The target is the divalent-cation tolerance protein CutA, from the Bacteroidota/Chlorobiota group.

Target sequence: MIASSVAIVITSFPDSEVASEVVNTLVAENLAACGTISGPSRSIYRWKGEVVQENEHTIILKTHQQCVTKLVNRLTTLHPYEVPEVLVFPAQSAAEGYESWVTSQCSRQFPTDPGSD

Starting nanobody, numbered sequentially like the target: QVQLVQSGGGLVQAGGSLRLSCAASVRVDKIYLMGWYRQAPGKQRELVADIRYLGRINYADSGKGRFTISRDNAKNTVYLQMNRLKPEDTAVYYCHALRYLPGREEAWGQGTQVTVSS

Structure prediction before any mutation:
């Protein structure tokens, strides 16, 4: 099966306001077509030898496959965590109109090397 | 563990100025949130000002317009400049840091007394 050109990026933030600021930046820079901020959520994980629980906000970004590298790099730079969760998934399929819309929102950031015109 | 070492403070006449310093054992531009709290005798500890890792600053109303928080990444230090000090600013001032690695780490400085005489 051939996956869509749409990619999904999942990350977690400690605060919804900071998450909104970063998602706004990524969308404004055409690195993501949109982002959904969910939460608060309870994250459970091991840290310094103990199982801990923290409230976090899950962010789901939608972008074009050709923008994934730029998006991940920018997100990592803007991320409040030193070792952030950043997971990339290809969409198995996407509705044609949505796929076209994602492409249109991200095409400004498509790689141009070589022979761009 | 983040270590926070405070300096500054002391006795000043009303209308005077002081600058508090807080040096961190890690890069301050990697600390999610750093700020200043104060506690007067018999009162709860209250926020004065904080600065986030991307530079967004928040001021509590009590010091707004008189206090300025700043960050010097080269010196790993956060400052609180306090101008036009009033007797009601008398308190112990604490530096605070919140850091995510992903694990959450929180640290407080040792506190410094600020006394404003009328």
């Amino acid at each position: 099966m051939i996956a869509s050109s749409v990619a999904i990026v999942i990350t977690s933030f400690p605060d919804s306001e900071v998450a909104s600021e970063v998602v706004n930046t990524l969308v404004a820079e055409n690195l993501a077509a949109c982002g959904t901020i969910s939460g608060p959520s309870r994250s459970i994980y091991r840290w310094k030898g103990e199982v801990v629980q923290e409230n976090e906000h899950t962010i789901i970004l939608k972008t074009h496959q050709q923008c994934v590298t730029k998006l991940v790099n920018r997100l990592t730079t803007l991320h409040p965590y030193e070792v952030p969760e950043v997971l990339v998934f290809p969409a198995q399929s996407a509705a044609e109109g949505y796929e076209s819309w994602v492409t249109s929102q991200c095409s400004r950031q498509f790689p141009t090397d070589p022979g761009s015109d | 563990q983040v270590q926070l070492v405070q300096s500054g403070g002391g006795l000043v006449q009303a209308g005077g100025s002081l600058r508090l310093s807080c040096a961190a054992s890690v890069r301050v531009d990697k600390i999610y949130l750093m700020g200043w709290y104060r506690q007067a005798p018999g009162k709860q500890r209250e926020l004065v000002a904080d600065i986030r890792y991307l530079g967004r600053i928040n001021y509590a109303d009590s010091g707004k317009g008189r206090f300025t928080i700043s960050r010097d990444n080269a010196k790993n230090t956060v400052y609180l400049q306090m101008n036009r000090l009033k007797p009601e600013d008398t308190a112990v001032y604490y530096c605070h840091a919140l850091r995510y690695l992903p694990g959450r780490e929180e640290a407080w400085g040792q506190g410094t007394q600020v006394t404003v005489s009328s």

All structures and binding effects here are predictions, not measurements, and may be mistaken.

The starting nanobody is the first reference. Its E105, in CDR3, forms a salt bridge with the target's K48. What does E105T do?

Result: The edit is predicted to be harmless but no help, so the reference stays. Threonine only grazes the target's W47 and K48, and the binder's L101 loses a backbone hydrogen bond to the target's V83. The salt bridge appears dispensable here.

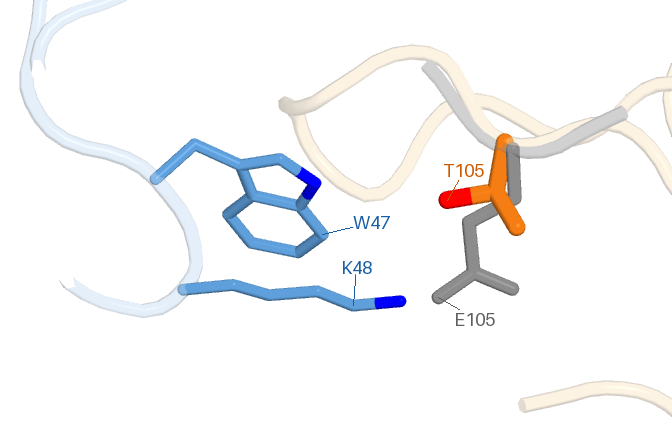
Close-up of E105T with the target's W47 and K48; old side chains are gray, new ones orange and target residues blue. Each close-up shows one of several predicted models, with close polar atoms joined by dashes; the description keeps to bonds found in a majority of the models.

The binder's Y32, in CDR1, rests against the target's P14, V18 and P80. Its Y100, in CDR3, touches the target's P14 and Y81 and shares a backbone hydrogen bond with E82. How does Y32K+Y100I fare?

Result: The predicted effect is strongly negative, and the binder cannot be placed reliably. Removing two rings that share P14 may leave that patch poorly covered, though either edit could be responsible.

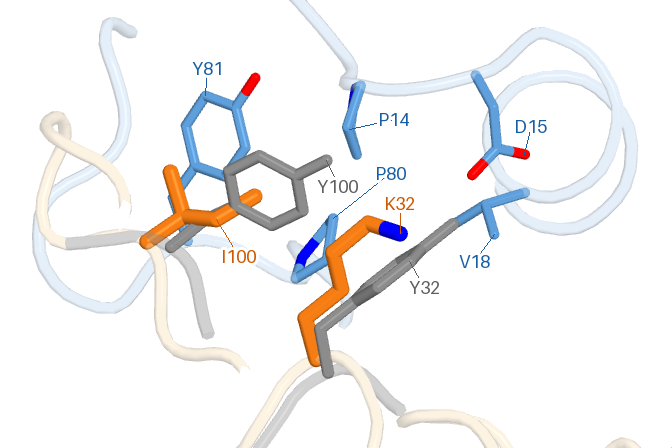
Y32K+Y100I with the target's P14, D15, V18, P80 and Y81.

In CDR2, Y53 lies against the target's V18, H79 and P80 and hydrogen-bonds to the backbone of L78. In CDR3, R99 pairs with the target's E82. What follows from Y53V+R99H?

Result: This design ranks far lower, with no dependable binding geometry. Valine lacks tyrosine's reach, and histidine is shorter than arginine and mostly uncharged; either loss may matter.

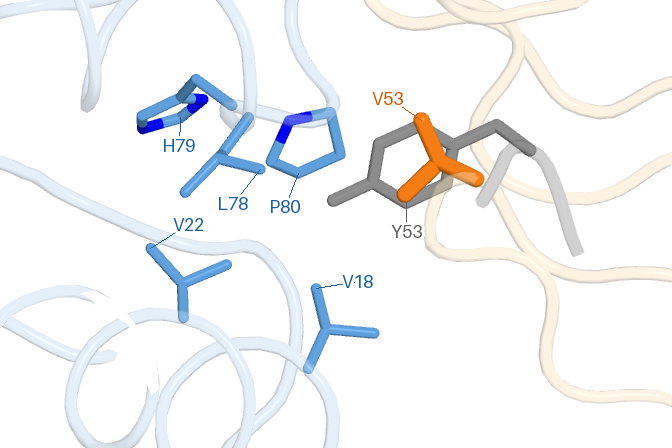
Y53V with the target's V18, V22, L78, H79 and P80.

Beside Y100 and its contacts with the target's P14, Y81 and E82, the binder's L101 touches the target's W47 and E82 and bonds backbone to backbone with V83. What about Y100V+L101Y?

Result: The pair is expected to hurt, and the placement becomes uncertain. Changing both side chains might disturb the backbone pairing that aligns CDR3.

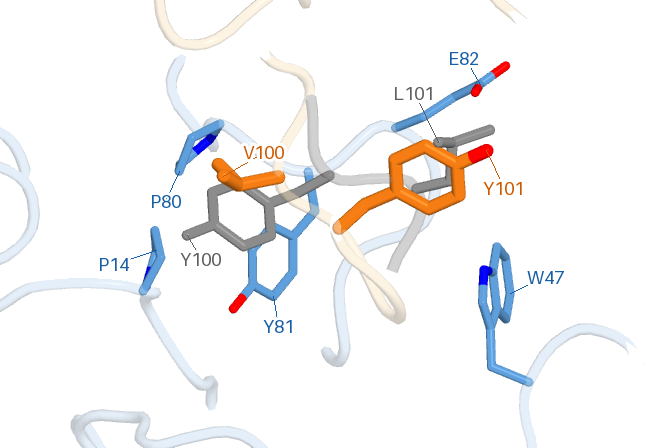
Y100V+L101Y with the target's P14, W47, P80, Y81 and E82.

R52, in CDR2, touches the target's V18 and forms a salt bridge with E21, while the binder's R99 forms one with the target's E82. How does R52H+R99N compare?

Result: By the model, it is much less likely to bind, and no clear pose emerges. Removing two positive charges that face acidic residues is a plausible cause, but their shares cannot be separated.

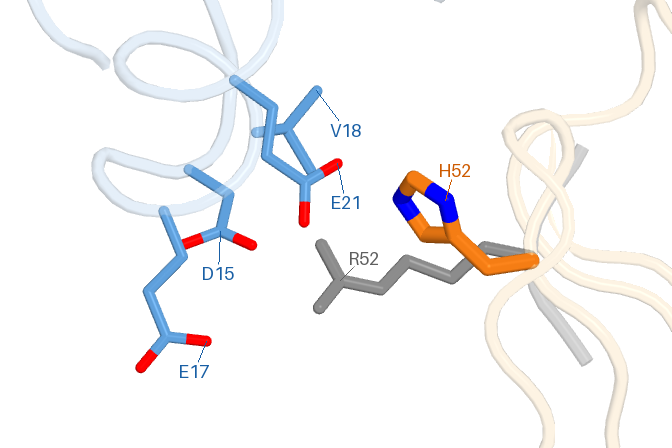
R52H with the target's D15, E17, V18 and E21.

The binder's Y53 meets the target's V18 and L78 to P80, and its L101 meets W47, E82 and V83. What happens with Y53N+L101E?

Result: The edits are predicted to be harmful, leaving the binder's position in doubt. Both trade nonpolar surface for polar groups, and the glutamate may be repelled by the target's E82.

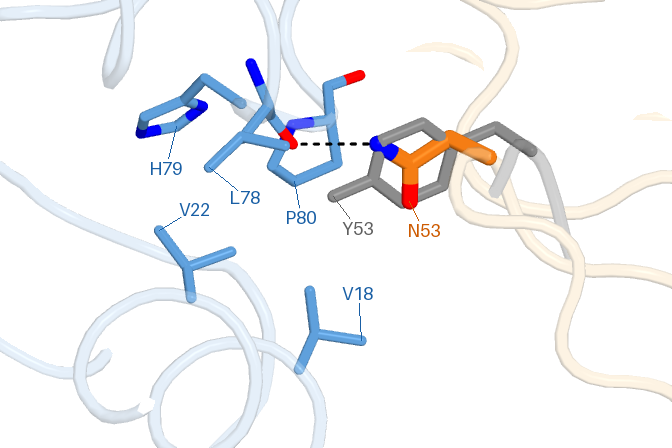
Y53N with the target's V18, V22, L78, H79 and P80.

P102, in CDR3, sits against the target's W47. What is the effect of P102E?

Result: The design ranks lower and has no trustworthy pose. A negative charge is probably unwelcome near the target's E54 and E56, and losing proline's stiffness could contribute.

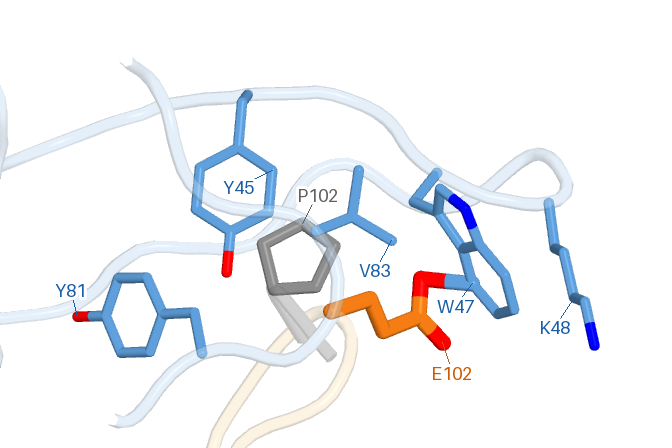
P102E with the target's Y45, W47, K48, Y81 and V83.

The binder's R56, in CDR2, pairs with the target's E21, and its Y100 contacts P14, Y81 and E82. Where does R56F+Y100R land?

Result: It is predicted to be helpful and becomes the reference. F56 lies against E17 and V18 on a target helix. R100 keeps the backbone bond to the target's E82 and the contact with Y81, adding a hydrogen bond to Y81 and a salt bridge to E54.

Nearby, the binder's Y32 and R52 gain polar contacts with the target's D15 but leave V18, and Y32 also leaves P80. The binder's Y53 adds a hydrogen bond to the target's H79 backbone. A ring on the helix and a positive charge by the acidic strand both make chemical sense, but neither edit is tested alone.

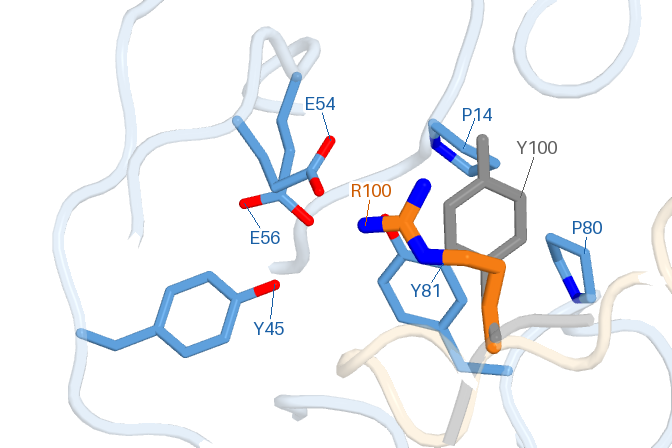
Y100R with the target's P14, Y45, E54, E56, P80 and Y81.

In this reference, the binder's Y53 touches the target's V18 and L78 to P80, with hydrogen bonds to the L78 and H79 backbone. Its P102 now rests on the target's Y81. What does Y53T+P102R bring?

Result: The predicted effect is positive, and both edits are carried into a new reference. T53 only brushes the target's V18 and P80, but R102 lies against the target's Y45 and forms salt bridges with E54 and E56.

The binder's Y32 regains the target's P80, and its L101 adds a backbone bond to E82. Its R104 gives up the target's E54, and its E105 leaves W47. The new salt bridges probably outweigh the lost contacts, a reading that also fits the poor showing of P102E.

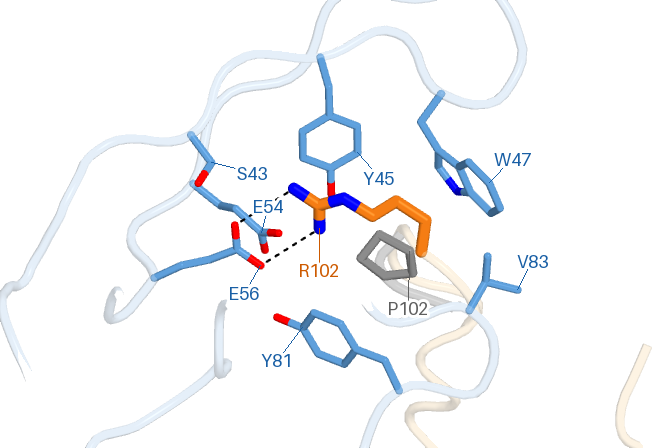
P102R with the target's S43, Y45, W47, E54, E56, Y81 and V83.

R104, in CDR3, now has only a backbone hydrogen bond with the target's W47. How does R104K rank?

Result: It ranks about level, and the reference is unchanged. Lysine keeps both the bond and the positive charge, which likely explains the tie.

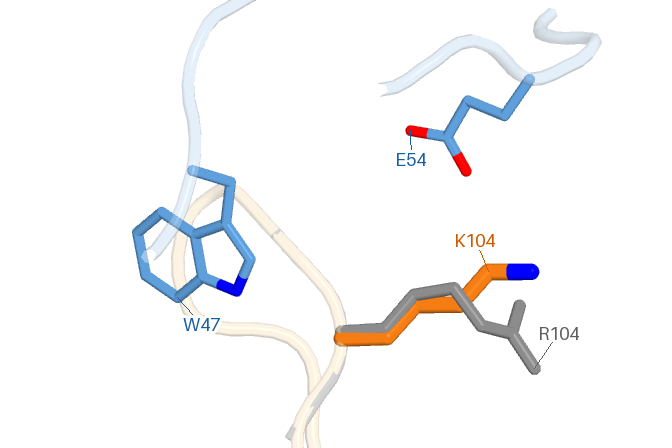
R104K with the target's W47 and E54.

The binder's R52 now forms salt bridges with the target's D15 and E17. What does R52Q change?

Result: The edit is expected to hurt. Glutamine hardly reaches the target's D15 and V18, and the binder's L54 loses contact with the target's E21. This single edit suggests that the acidic pair favors a long, positive side chain.

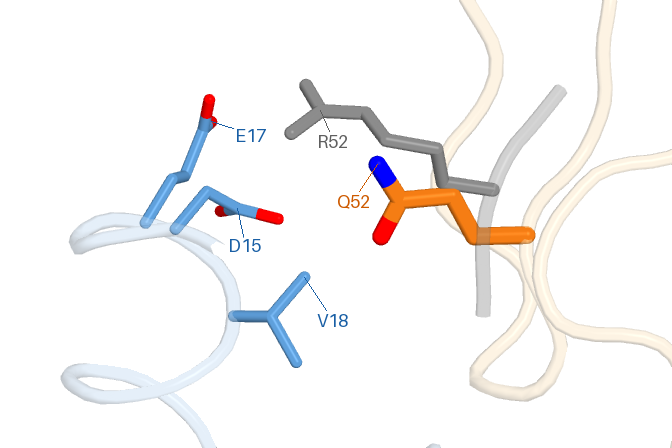
R52Q with the target's D15, E17 and V18.

The binder's R102 engages the target's Y45, E54 and E56, while its G103 just skims Y45 and W47. What comes of R102P+G103S?

Result: The design ranks much lower, without a reliable pose. Proline cannot make the salt bridges, and serine may restrict a turn that glycine allows. Proline was tolerated earlier, but with glycine beside it and tyrosine at binder position 53.

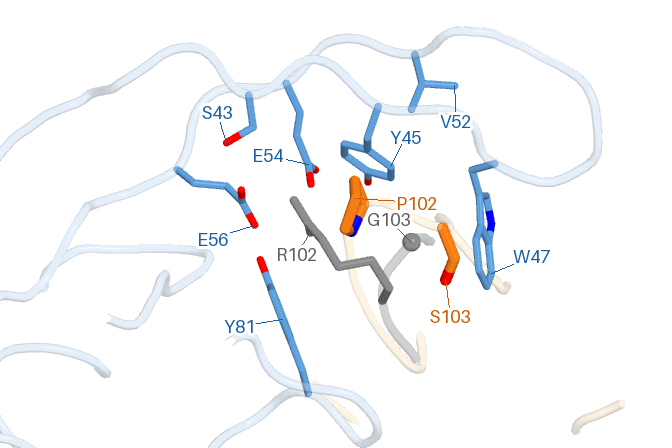
R102P+G103S laid onto the reference pose, with the target's Y45, W47, E54, E56 and Y81.

K30, in CDR1, lightly touches the target's T77, P80 and E82. The binder's R100 bonds with the target's E54, Y81 and E82. How does K30P+R100L perform?

Result: The model finds it less likely to bind. P30 makes no lasting contact, while L100 settles against the target's P14, P80 and Y81 and keeps the backbone bond to E82. The binder's positions 100 and 102 both lose their salt bridges to the target's E54, though its R104 gains one. Nonpolar packing may be a poor substitute for charge here, but the proline could also be to blame.

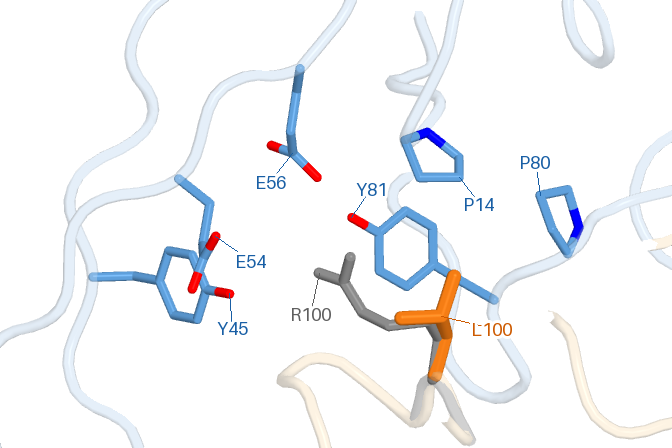
R100L with the target's P14, Y45, E54, E56, P80 and Y81.

The binder's Y32 covers the target's P14 and P80 and hydrogen-bonds to D15, and its R102 meets Y45, E54 and E56. What is the outcome of Y32N+R102F?

Result: The pair is predicted to be very harmful, and the pose is uncertain. Asparagine offers little surface to the prolines and phenylalanine no charge to the glutamates, so two anchors may weaken at once.

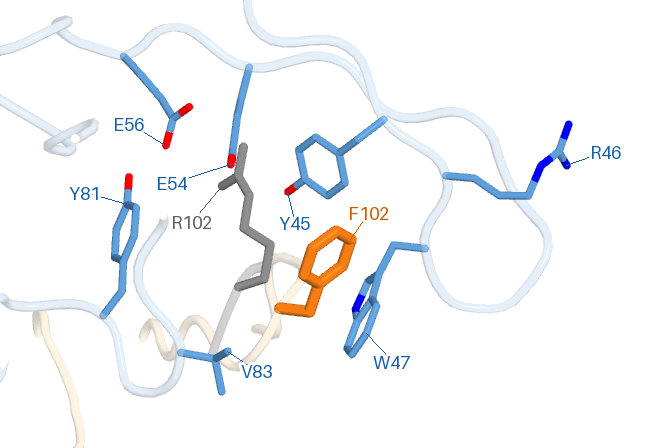
R102F with the target's Y45, W47, E54, E56, Y81 and V83.

With the binder's Y32 on the target's P14, D15 and P80, and its G103 skimming Y45 and W47, what would Y32R+G103S do?

Result: The predicted effect is sharply negative, with no convincing placement. Arginine might pair with the target's D15, but it lacks a ring to cover the prolines. G103S also appeared in another low-ranking pair, so either edit may be the cause.

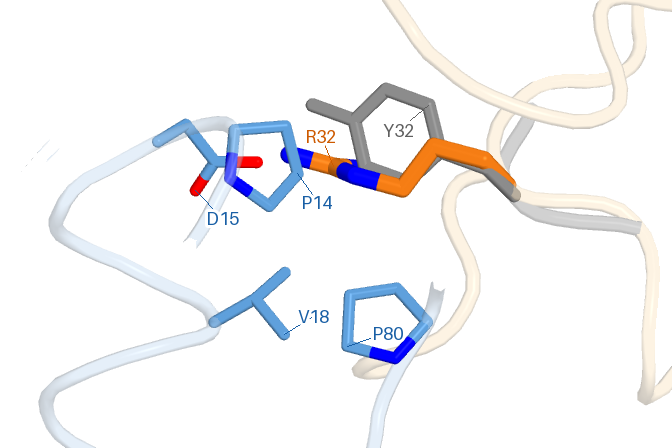
Y32R laid onto the reference pose, with the target's P14, D15, V18 and P80.

The binder's L54, in CDR2, touches the target's E21. What does L54Y do there?

Result: It is expected to help and becomes the reference. Tyrosine spreads over the target's V18, E21 and V22 and hydrogen-bonds to the backbone of L78, while the binder's E105 regains the target's W47. The ring likely restores some of the helix packing, and the L78 bond, that Y53 once supplied.

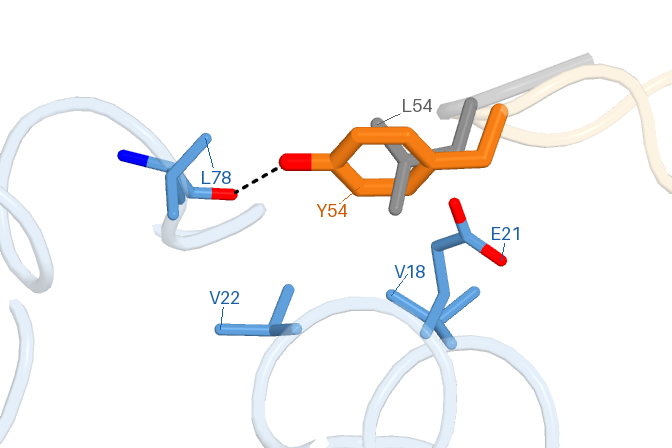
L54Y with the target's V18, E21, V22 and L78.

The binder's E105 now lies against the target's W47 and pairs with K48. How does E105W turn out?

Result: By the model, it is far less likely to bind. Tryptophan finds no stable contact, and the salt bridge to the target's E54 shifts from the binder's R102 to its R104. Since threonine was tolerated in the starting design, bulk that disturbs the loop seems a likelier cause than lost charge alone.

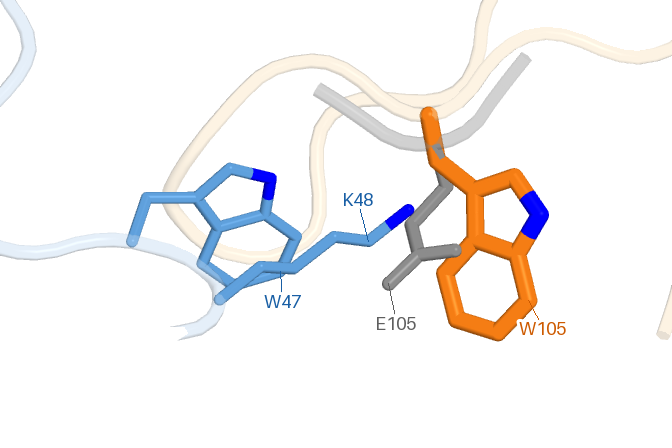
E105W with the target's W47 and K48.

The best design carries Y53T+L54Y+R56F+Y100R+P102R. It ranks far above the start, and its interface is predicted with confidence.

Final sequence: QVQLVQSGGGLVQAGGSLRLSCAASVRVDKIYLMGWYRQAPGKQRELVADIRTYGFINYADSGKGRFTISRDNAKNTVYLQMNRLKPEDTAVYYCHALRRLRGREEAWGQGTQVTVSS

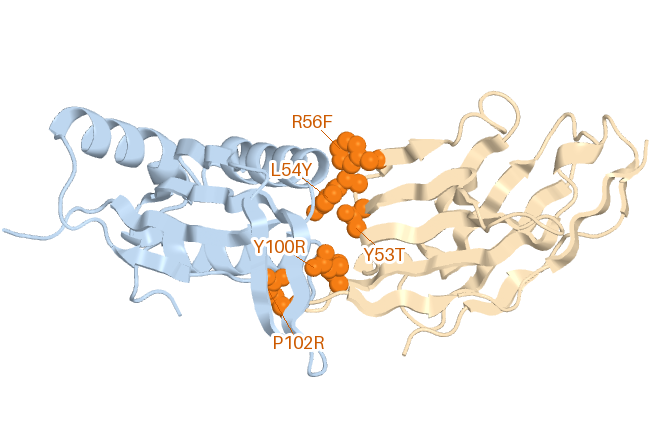
The final complex, with the target pale blue, the binder pale orange and side chains that differ from the start as orange spheres.

The predictions favor long, positive side chains facing this target's acidic groups: the binder's R52 at D15 and E17, R99 at E82, R100 at E54, and R102 at E54 and E56. They also favor aromatic rings, with the binder's Y32 over the target's P14 and P80, and its Y54 and F56 along the helix around V18. The binder's R100 and L101 pair with the target's backbone at E82 and V83, with the leucine resting on W47. Single edits support R52 and Y54 directly, while the case for the others rests largely on paired edits and contacts.

Binder position 104 accepts lysine, and 53 and 105 can take threonine in the settings tried. The predictions argue against a negative charge at 102, a bulky ring at 105 and a neutral glutamine at 52. Less certainly, they argue against replacing the binder's Y32, R99, L101 or G103.